User: The target is a bacterial nitroreductase: MPVNPSLIKVMSAMHLFWYRLTGGAIGGSFGGNPILLLTTTGRRTGRKRTTPLQYLADGENMVLAASNGGNPRHPAWWLNLEHNPEAEVQVRSEKKRVTAEKATGEERERLWGLMVEMYSGYAGYQETTKREIPVVILRPQG

The starting binder is a nanobody: QVQLVESGGGLVQPGRSLRLSCAASGYILSLGSNAWYRQAPGKQRELVASILKDGKTYYADSVKGRFTISRDNGKNTVYLQMNSLKPEDTAVYYCNVYVHQYWGQGTQVTVSS

A model of the two together, with the target as the first chain:
């Protein structure tokens, strides 16, 4: 069963509030996994949108899965990045500019394996949706 | 407490081989995925090779066919066999445990031309 979209919105809003208030002391991790705040530019409006997301560290890169809790539609933040790959992340108190890239081929296989190792729920999300969940690499800009 | 200790680095001529070892204490390496990274002077740290929990291996294009990552679970050690070494391979090599982000202090490899 995919995660309820309304539940995702409420949980994300609460998560964002506490993360910002505390510099990530609250909300900087979930179940032992690290959380970043991703700020993308809305593809229709040009307005900034910020979403707390679990990520995998891969060297200097941060890796995300666009799972949307297993829902059949891609999450808005991925659609925004497809349109404009320039974004900002906040990890705890540190903000960085990043460029997003969709992982493909062997790199995707490796990163997906690591993401499932970090959080086995991603495999469950993939089973509940027909779309291939995008694996997104956030590369720090210099 | 977890420690990762790299060894096996040194100065070698081009075309020669080295084997790096990463011995772990306080953590069982086979419980997760491991990697070797390297950092050359003035460059960013880059992935060299990964060995995932299920044993699948992945390599950077620049080392495919020359380097081999392996894991000996009985010795709790990850290896990097480096064949046909080139001056471009000169770097500090680090081992890593992905999920917990444990890192060793690194071992220097210098390939002089």
């Amino acid at each position: 069963m995919p995660v309820n979209p309304s539940l995702i919105k409420v949980m994300s809003a609460m998560h964002l509030f506490w993360y910002r208030l505390t510099g990530g002391a609250i909300g900087g991790s979930f179940g032992g996994n690290p959380i970043l705040l991703l700020t993308t530019t809305g593809r229709r409006t040009g307005r900034k949108r910020t979403t707390p997301l679990q990520y995998l560290a891969d060297g200097e890169n941060m890796v995300l899965a666009a799972s949307n809790g297993g829902n059949p539609r891609h999450p808005a933040w991925w659609l925004n990045l497809e349109h404009n790959p320039e974004a900002e992340v906040q990890v705890r108190s540190e903000k960085k500019r990043v460029t997003a890239e969709k992982a493909t081929g062997e790199e995707r296989e490796r990163l997906w394996g690591l993401m499932v190792e970090m959080y086995s729920g991603y495999a469950g999300y993939q089973e509940t949706t027909k779309r291939e969940i995008p694996v997104v690499i956030l590369r720090p800009q210099g | 407490q977890v420690q990762l200790v790299e060894s096996g680095g040194g100065l070698v001529q081009p075309g020669r081989s080295l084997r790096l070892s990463c011995a772990a204490s306080g953590y069982i390496l086979s419980l997760g995925s491991n990697a070797w990274y390297r950092q050359a002077p003035g460059k960013q740290r880059e992935l060299v090779a990964s060995i995932l929990k299920d044993g699948k291996t992945y390599y950077a294009d620049s080392v495919k066919g020359r380097f081999t990552i392996s894991r000996d679970n009985g010795k709790n050690t990850v290896y990097l066999q480096m064949n046909s070494l080139k001056p471009e391979d000169t770097a500090v090599y680090y081992c890593n445990v992905y999920v917990h982000q444990y890192w060793g202090q690194g071992t220097q490899v210098t390939v002089s031309s």

Where do they meet?

Advisor: The site spans a helical stretch of the target, Glu106 to Met118, and a strand and loop around Ala57 to Gly59. Numbering is sequential along each chain, with no antibody scheme. None of these binders has been made or tested; structures and outcomes alike are predictions.

User: If the binder carried aspartate in place of Ser33 and phenylalanine in place of Tyr59, would it bind more strongly?

Advisor: No, predicted binding weakens sharply, and no reliable pose emerges. Ser33, in CDR1, hydrogen-bonds to target Glu117 through both backbone and side chain, so aspartate may repel that acid. Tyr59 only grazes target Glu106.

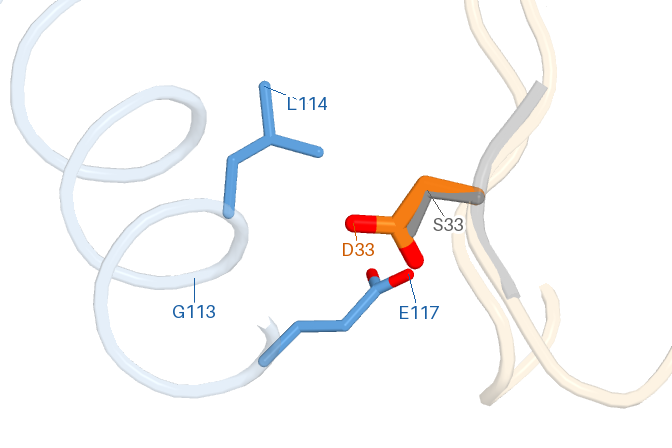
Aspartate 33 overlaid on the earlier pose near target Glu117, with the old side chain gray, the new orange and target residues blue. Throughout, dashed lines are the polar contacts of just the one model drawn; a bond that most other predictions lack is treated as absent in the text.

User: Are glutamine in place of Tyr58 and histidine in place of Val99 deleterious?

Advisor: Yes, severely, by prediction, and the mutant cannot be placed with confidence. Tyr58, in CDR2, lies against target Glu106, Glu109 and Arg110, while Val99, in CDR3, meets target Glu117 and Met118. More polar replacements may fit these surfaces poorly.

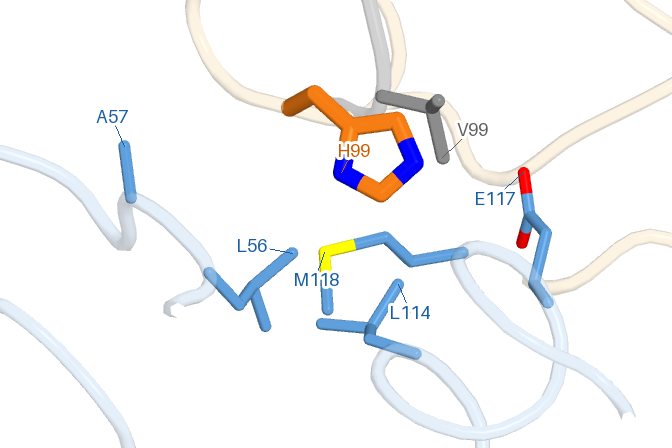
Histidine 99 superimposed on the earlier pose, with target Leu114, Glu117 and Met118.

User: How do proline in place of Ser33 and arginine in place of Tyr58 change affinity?

Advisor: They probably lower it greatly, leaving the pose uncertain. Proline has neither the hydroxyl nor the backbone NH of serine to offer target Glu117. Arginine might suit the target's glutamates, but also brings positive charge near its Arg110.

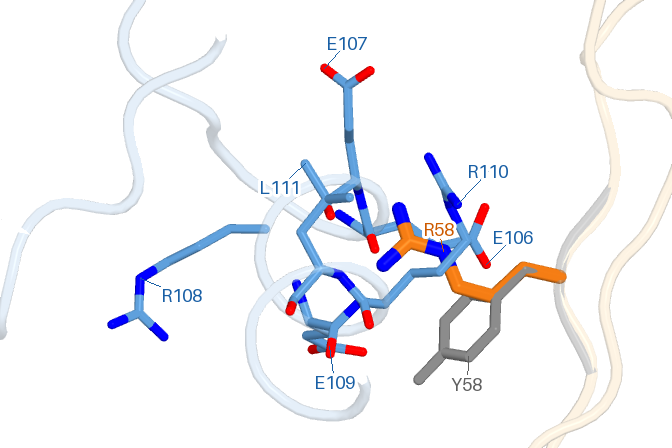
Arginine 58 laid onto the earlier pose beside target Glu106, Glu109 and Arg110.

User: Predict the direction in which glycine in place of Leu52 and histidine in place of Tyr58 shift affinity.

Advisor: Downward; affinity likely drops steeply, with no dependable pose. Leu52, in CDR2, covers target Gly113 and Leu114. Glycine presumably leaves that nonpolar patch bare, while histidine offers a smaller ring than tyrosine.

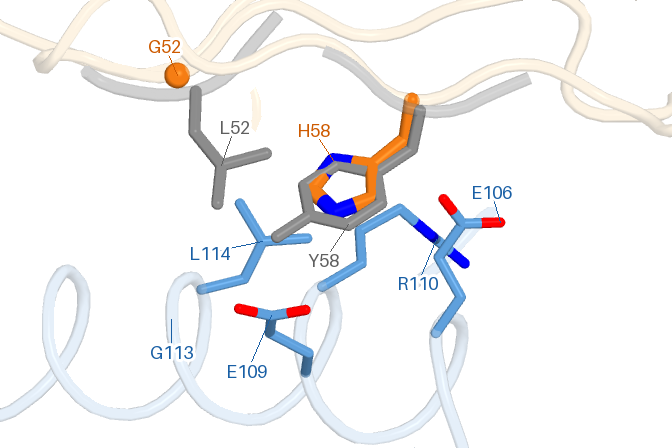
Glycine 52 and histidine 58 with target Glu106, Arg110, Gly113 and Leu114.

User: Would glutamine in place of Tyr58 and valine in place of Tyr98 strengthen binding?

Advisor: No, it is predicted to weaken. Gln58 hydrogen-bonds to the backbone of target Glu106 and still touches target Arg110, but loses the packing on both glutamates. In CDR3, Val98 keeps contact with target Leu114 while giving up tyrosine's hydrogen bonds to target Asp58 and Arg110. Either loss could matter.

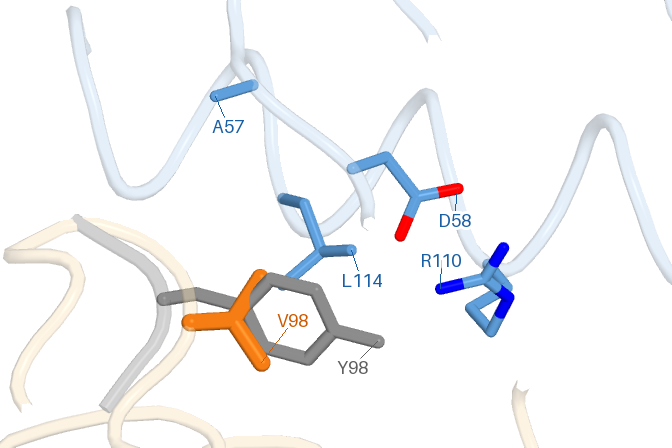
Valine 98 with target Asp58, Arg110 and Leu114.

User: Do tyrosine in place of Ser33 and histidine in place of Tyr98 harm binding?

Advisor: Yes, the computed loss is large, and the binder's placement is unclear. A bulky ring at 33 may crowd target Glu117, and histidine may be too polar beside target Leu114.

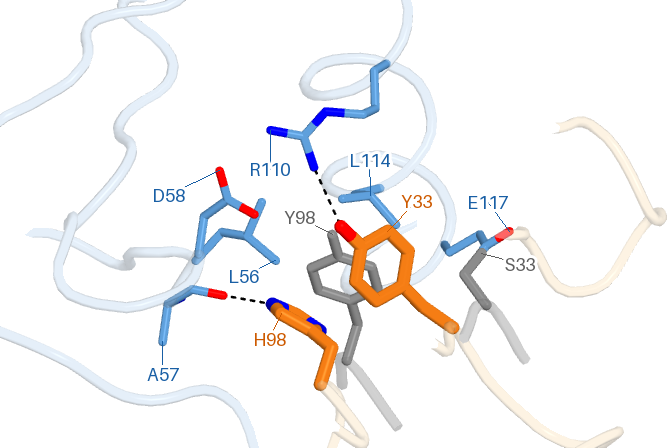
Tyrosine 33 and histidine 98 with target Asp58, Leu114 and Glu117.

User: What do arginine in place of Leu52 and methionine in place of Tyr58 do to affinity?

Advisor: They probably reduce it greatly, and no convincing complex forms. Arginine brings charge to the nonpolar patch at target Leu114, and flexible methionine may substitute poorly for a flat ring.

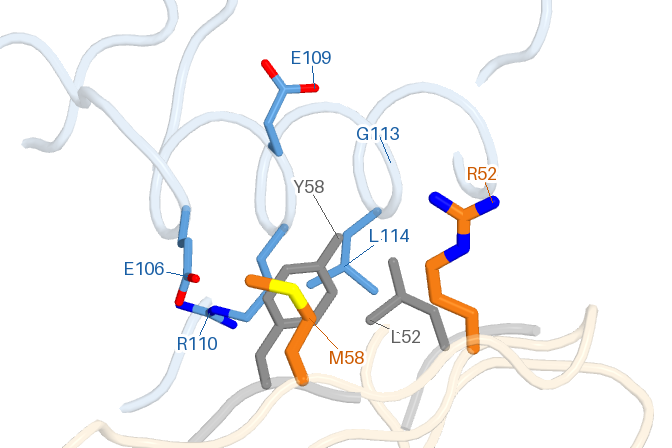
Arginine 52 and methionine 58 with target Glu109, Arg110 and Leu114.

User: Which way do aspartate in place of Ser50 and arginine in place of Lys53 move affinity?

Advisor: Downward, likely by a lot. Both CDR2 positions previously just brushed the target. Asp50 now forms a salt bridge with target Arg110, and Arg53 rests on target Glu117, but binder Tyr98 loses its hydrogen bond to target Asp58. The contacts don't readily explain so large a drop, though burying a new charge may be costly.

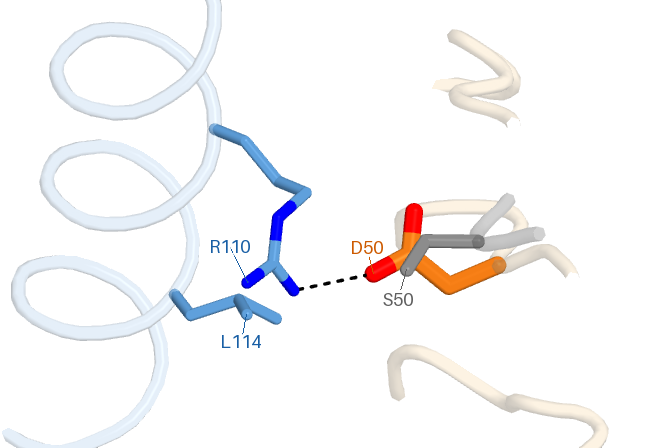
Aspartate 50 with target Arg110 and Leu114.

User: With glutamine in place of Gly32 and leucine in place of Val99, would binding get stronger?

Advisor: No, modelled binding weakens instead. Position 32 hardly reaches target Glu117 before or after. Leu99 keeps target Met118 but loses Glu117, which binder Lys53 now packs against and engages through a backbone hydrogen bond. This exchange doesn't clearly account for the decline.

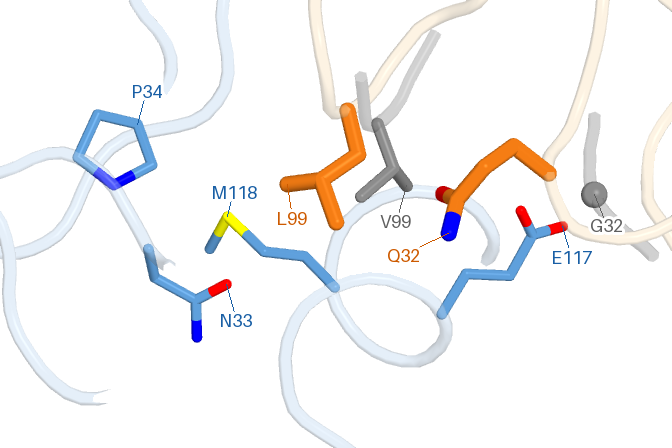
Glutamine 32 and leucine 99 with target Asn33, Pro34, Glu117 and Met118.

User: Are lysine in place of Leu52 and phenylalanine in place of Tyr58 deleterious?

Advisor: Yes, strongly so in the prediction, which settles on no trustworthy pose. Phenylalanine keeps the ring and drops only the hydroxyl, so the charge by target Leu114 is a natural suspect, though the effects cannot be separated.

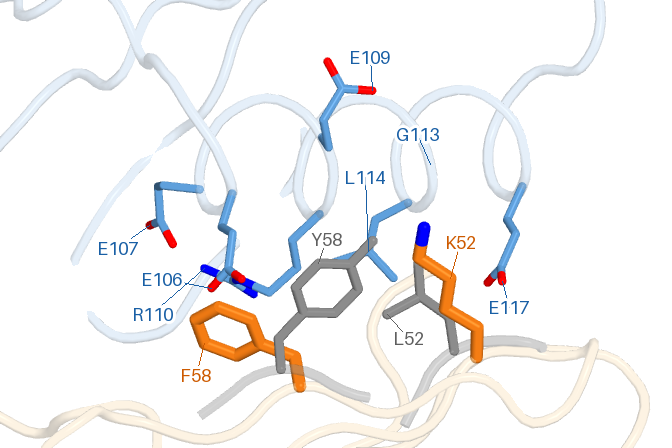
Lysine 52 and phenylalanine 58 with target Glu106, Arg110, Gly113 and Leu114.

User: How do threonine in place of Ile28 and threonine in place of Asn34 change affinity?

Advisor: They probably raise it, and this mutant becomes the incumbent, carrying both forward. Neither CDR1 position makes steady contact with the target, before or after, and binder Val99 loses its contact with target Met118. The contacts don't explain the gain; an effect on loop shape is possible.

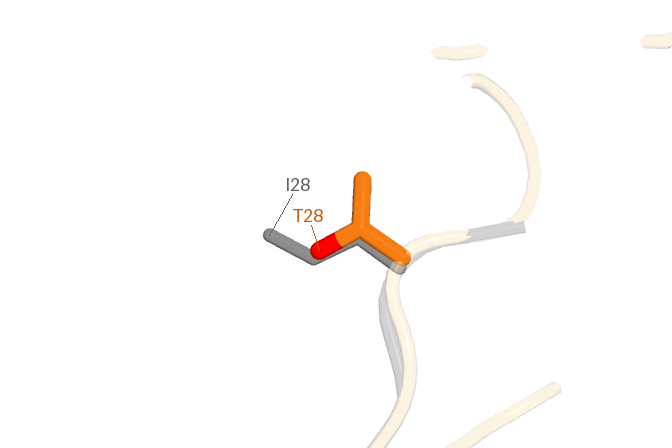
Threonine 28, with no target residue near enough to draw.

User: Predict how isoleucine in place of Leu31 and valine in place of Tyr98 shift the incumbent's affinity.

Advisor: Upward; affinity likely rises, and both mutations join the incumbent. Ile31, in CDR1, now grazes target Glu117. Val98 again gives up the hydrogen bonds to target Asp58 and Arg110 while retaining target Leu114, and binder Val99 regains target Met118. Those bonds therefore seem dispensable here. The earlier Val98 mutant may have suffered from Gln58, although its CDR1 also differed.

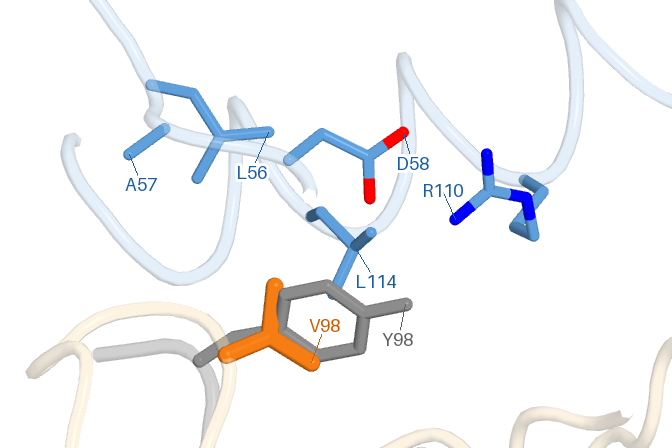
Valine 98 among target Ala57, Asp58, Arg110 and Leu114.

User: If the incumbent carried lysine in place of Tyr58 and phenylalanine in place of Tyr59, would it bind more tightly?

Advisor: No, it is expected to bind far more weakly, with no well-defined pose. Lysine could complement target Glu106 and Glu109, but lacks the broad face that tyrosine lays across them and Arg110. Position 59 had little contact to lose.

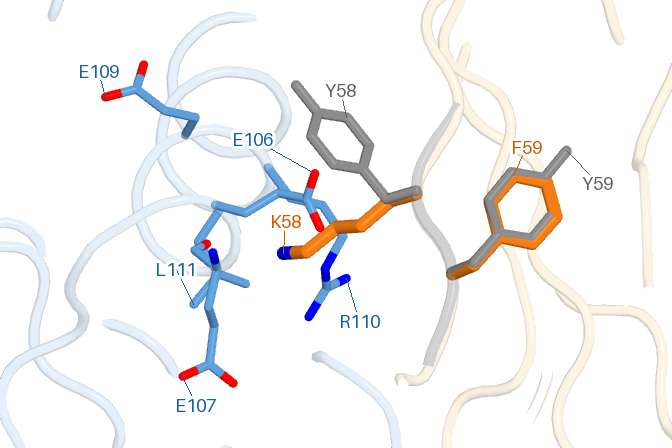
Lysine 58 and phenylalanine 59 overlaid on the earlier pose near target Glu106, Glu109 and Arg110.

User: Are glutamate in place of Leu52 and phenylalanine in place of Tyr58 harmful?

Advisor: Yes, predicted binding falls heavily and the pose is unresolved. The incumbent's Leu52 touches target Arg110 as well as Gly113 and Leu114. Mutants with either charge at 52 fare badly, suggesting that nonpolar packing matters, though each also changes Tyr58.

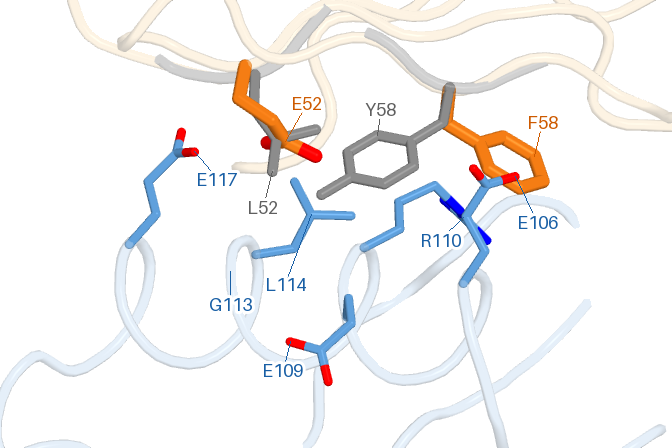
Glutamate 52 and phenylalanine 58 laid onto the earlier pose by target Arg110, Gly113 and Leu114.

User: How is affinity affected by proline in place of Gly32 and arginine in place of Tyr58?

Advisor: It probably falls sharply, with no credible placement. Gly32 scarcely meets target Glu117, but proline could distort the backbone next to binder Ser33. Arginine again removes the ring lying over target Arg110.

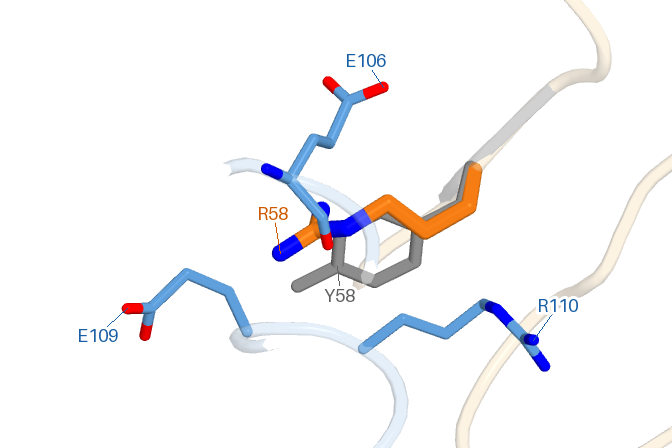
Arginine 58 superimposed on the earlier pose with target Glu106, Glu109 and Arg110.

User: In which direction do aspartate in place of Ser50 and glutamate in place of Tyr58 shift affinity?

Advisor: Downward, likely far, and the pose is in doubt. Either acid could pair with target Arg110, but Glu58 replaces tyrosine's packing with a charge that target Glu106 and Glu109 may repel.

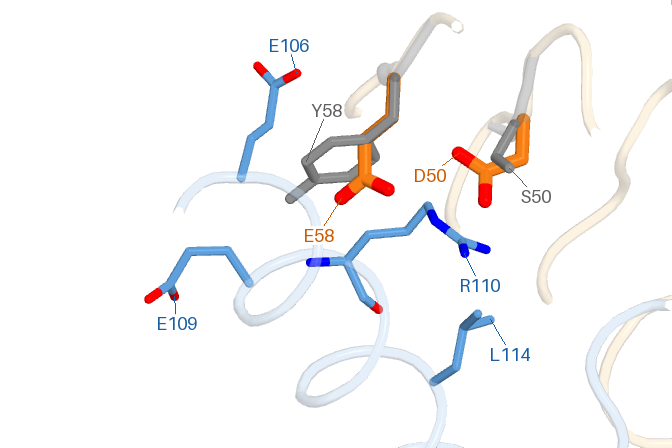
Aspartate 50 and glutamate 58 overlaid on the earlier pose near target Glu106, Glu109 and Arg110.

User: Which design comes out best?

Advisor: The incumbent with Thr28, Ile31, Thr34 and Val98, whose interface is confidently modelled and whose predicted binding far exceeds the start's: QVQLVESGGGLVQPGRSLRLSCAASGYTLSIGSTAWYRQAPGKQRELVASILKDGKTYYADSVKGRFTISRDNGKNTVYLQMNSLKPEDTAVYYCNVVVHQYWGQGTQVTVSS

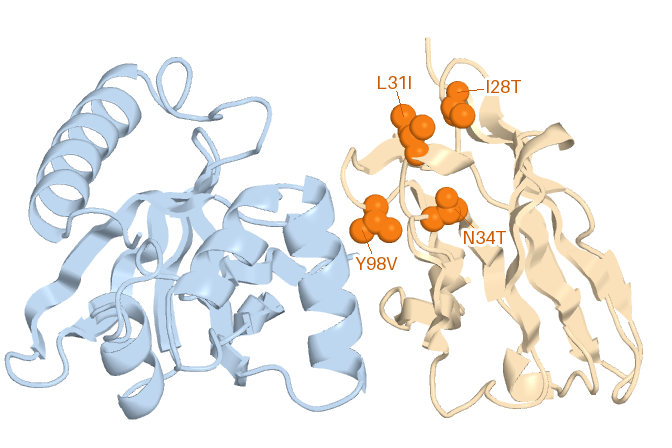
The final complex, target pale blue and binder pale orange, with changed side chains as orange spheres.

User: What does this target want from a binder?

Advisor: The predictions favor tyrosine at binder position 58, across target Glu106, Glu109 and Arg110; leucine at 52, over target Gly113 and Leu114; and a small hydrogen-bonding serine at 33, facing target Glu117. Compact valines at 98 and 99 suit target Leu114 and Met118.

Other contacts go untested. Binder Tyr37 hydrogen-bonds to target Asp58 and Gly59, binder Gln101 to the backbone of target Ala57, binder Leu47 rests on target Arg110, and binder Lys64 pairs with target Glu106.

The predictions disfavor replacing Tyr58 or Ser33, putting charge or glycine at 52, and adding aspartate at 50, even when it makes a salt bridge. Every mutant carries two mutations, so these preferences remain inferences.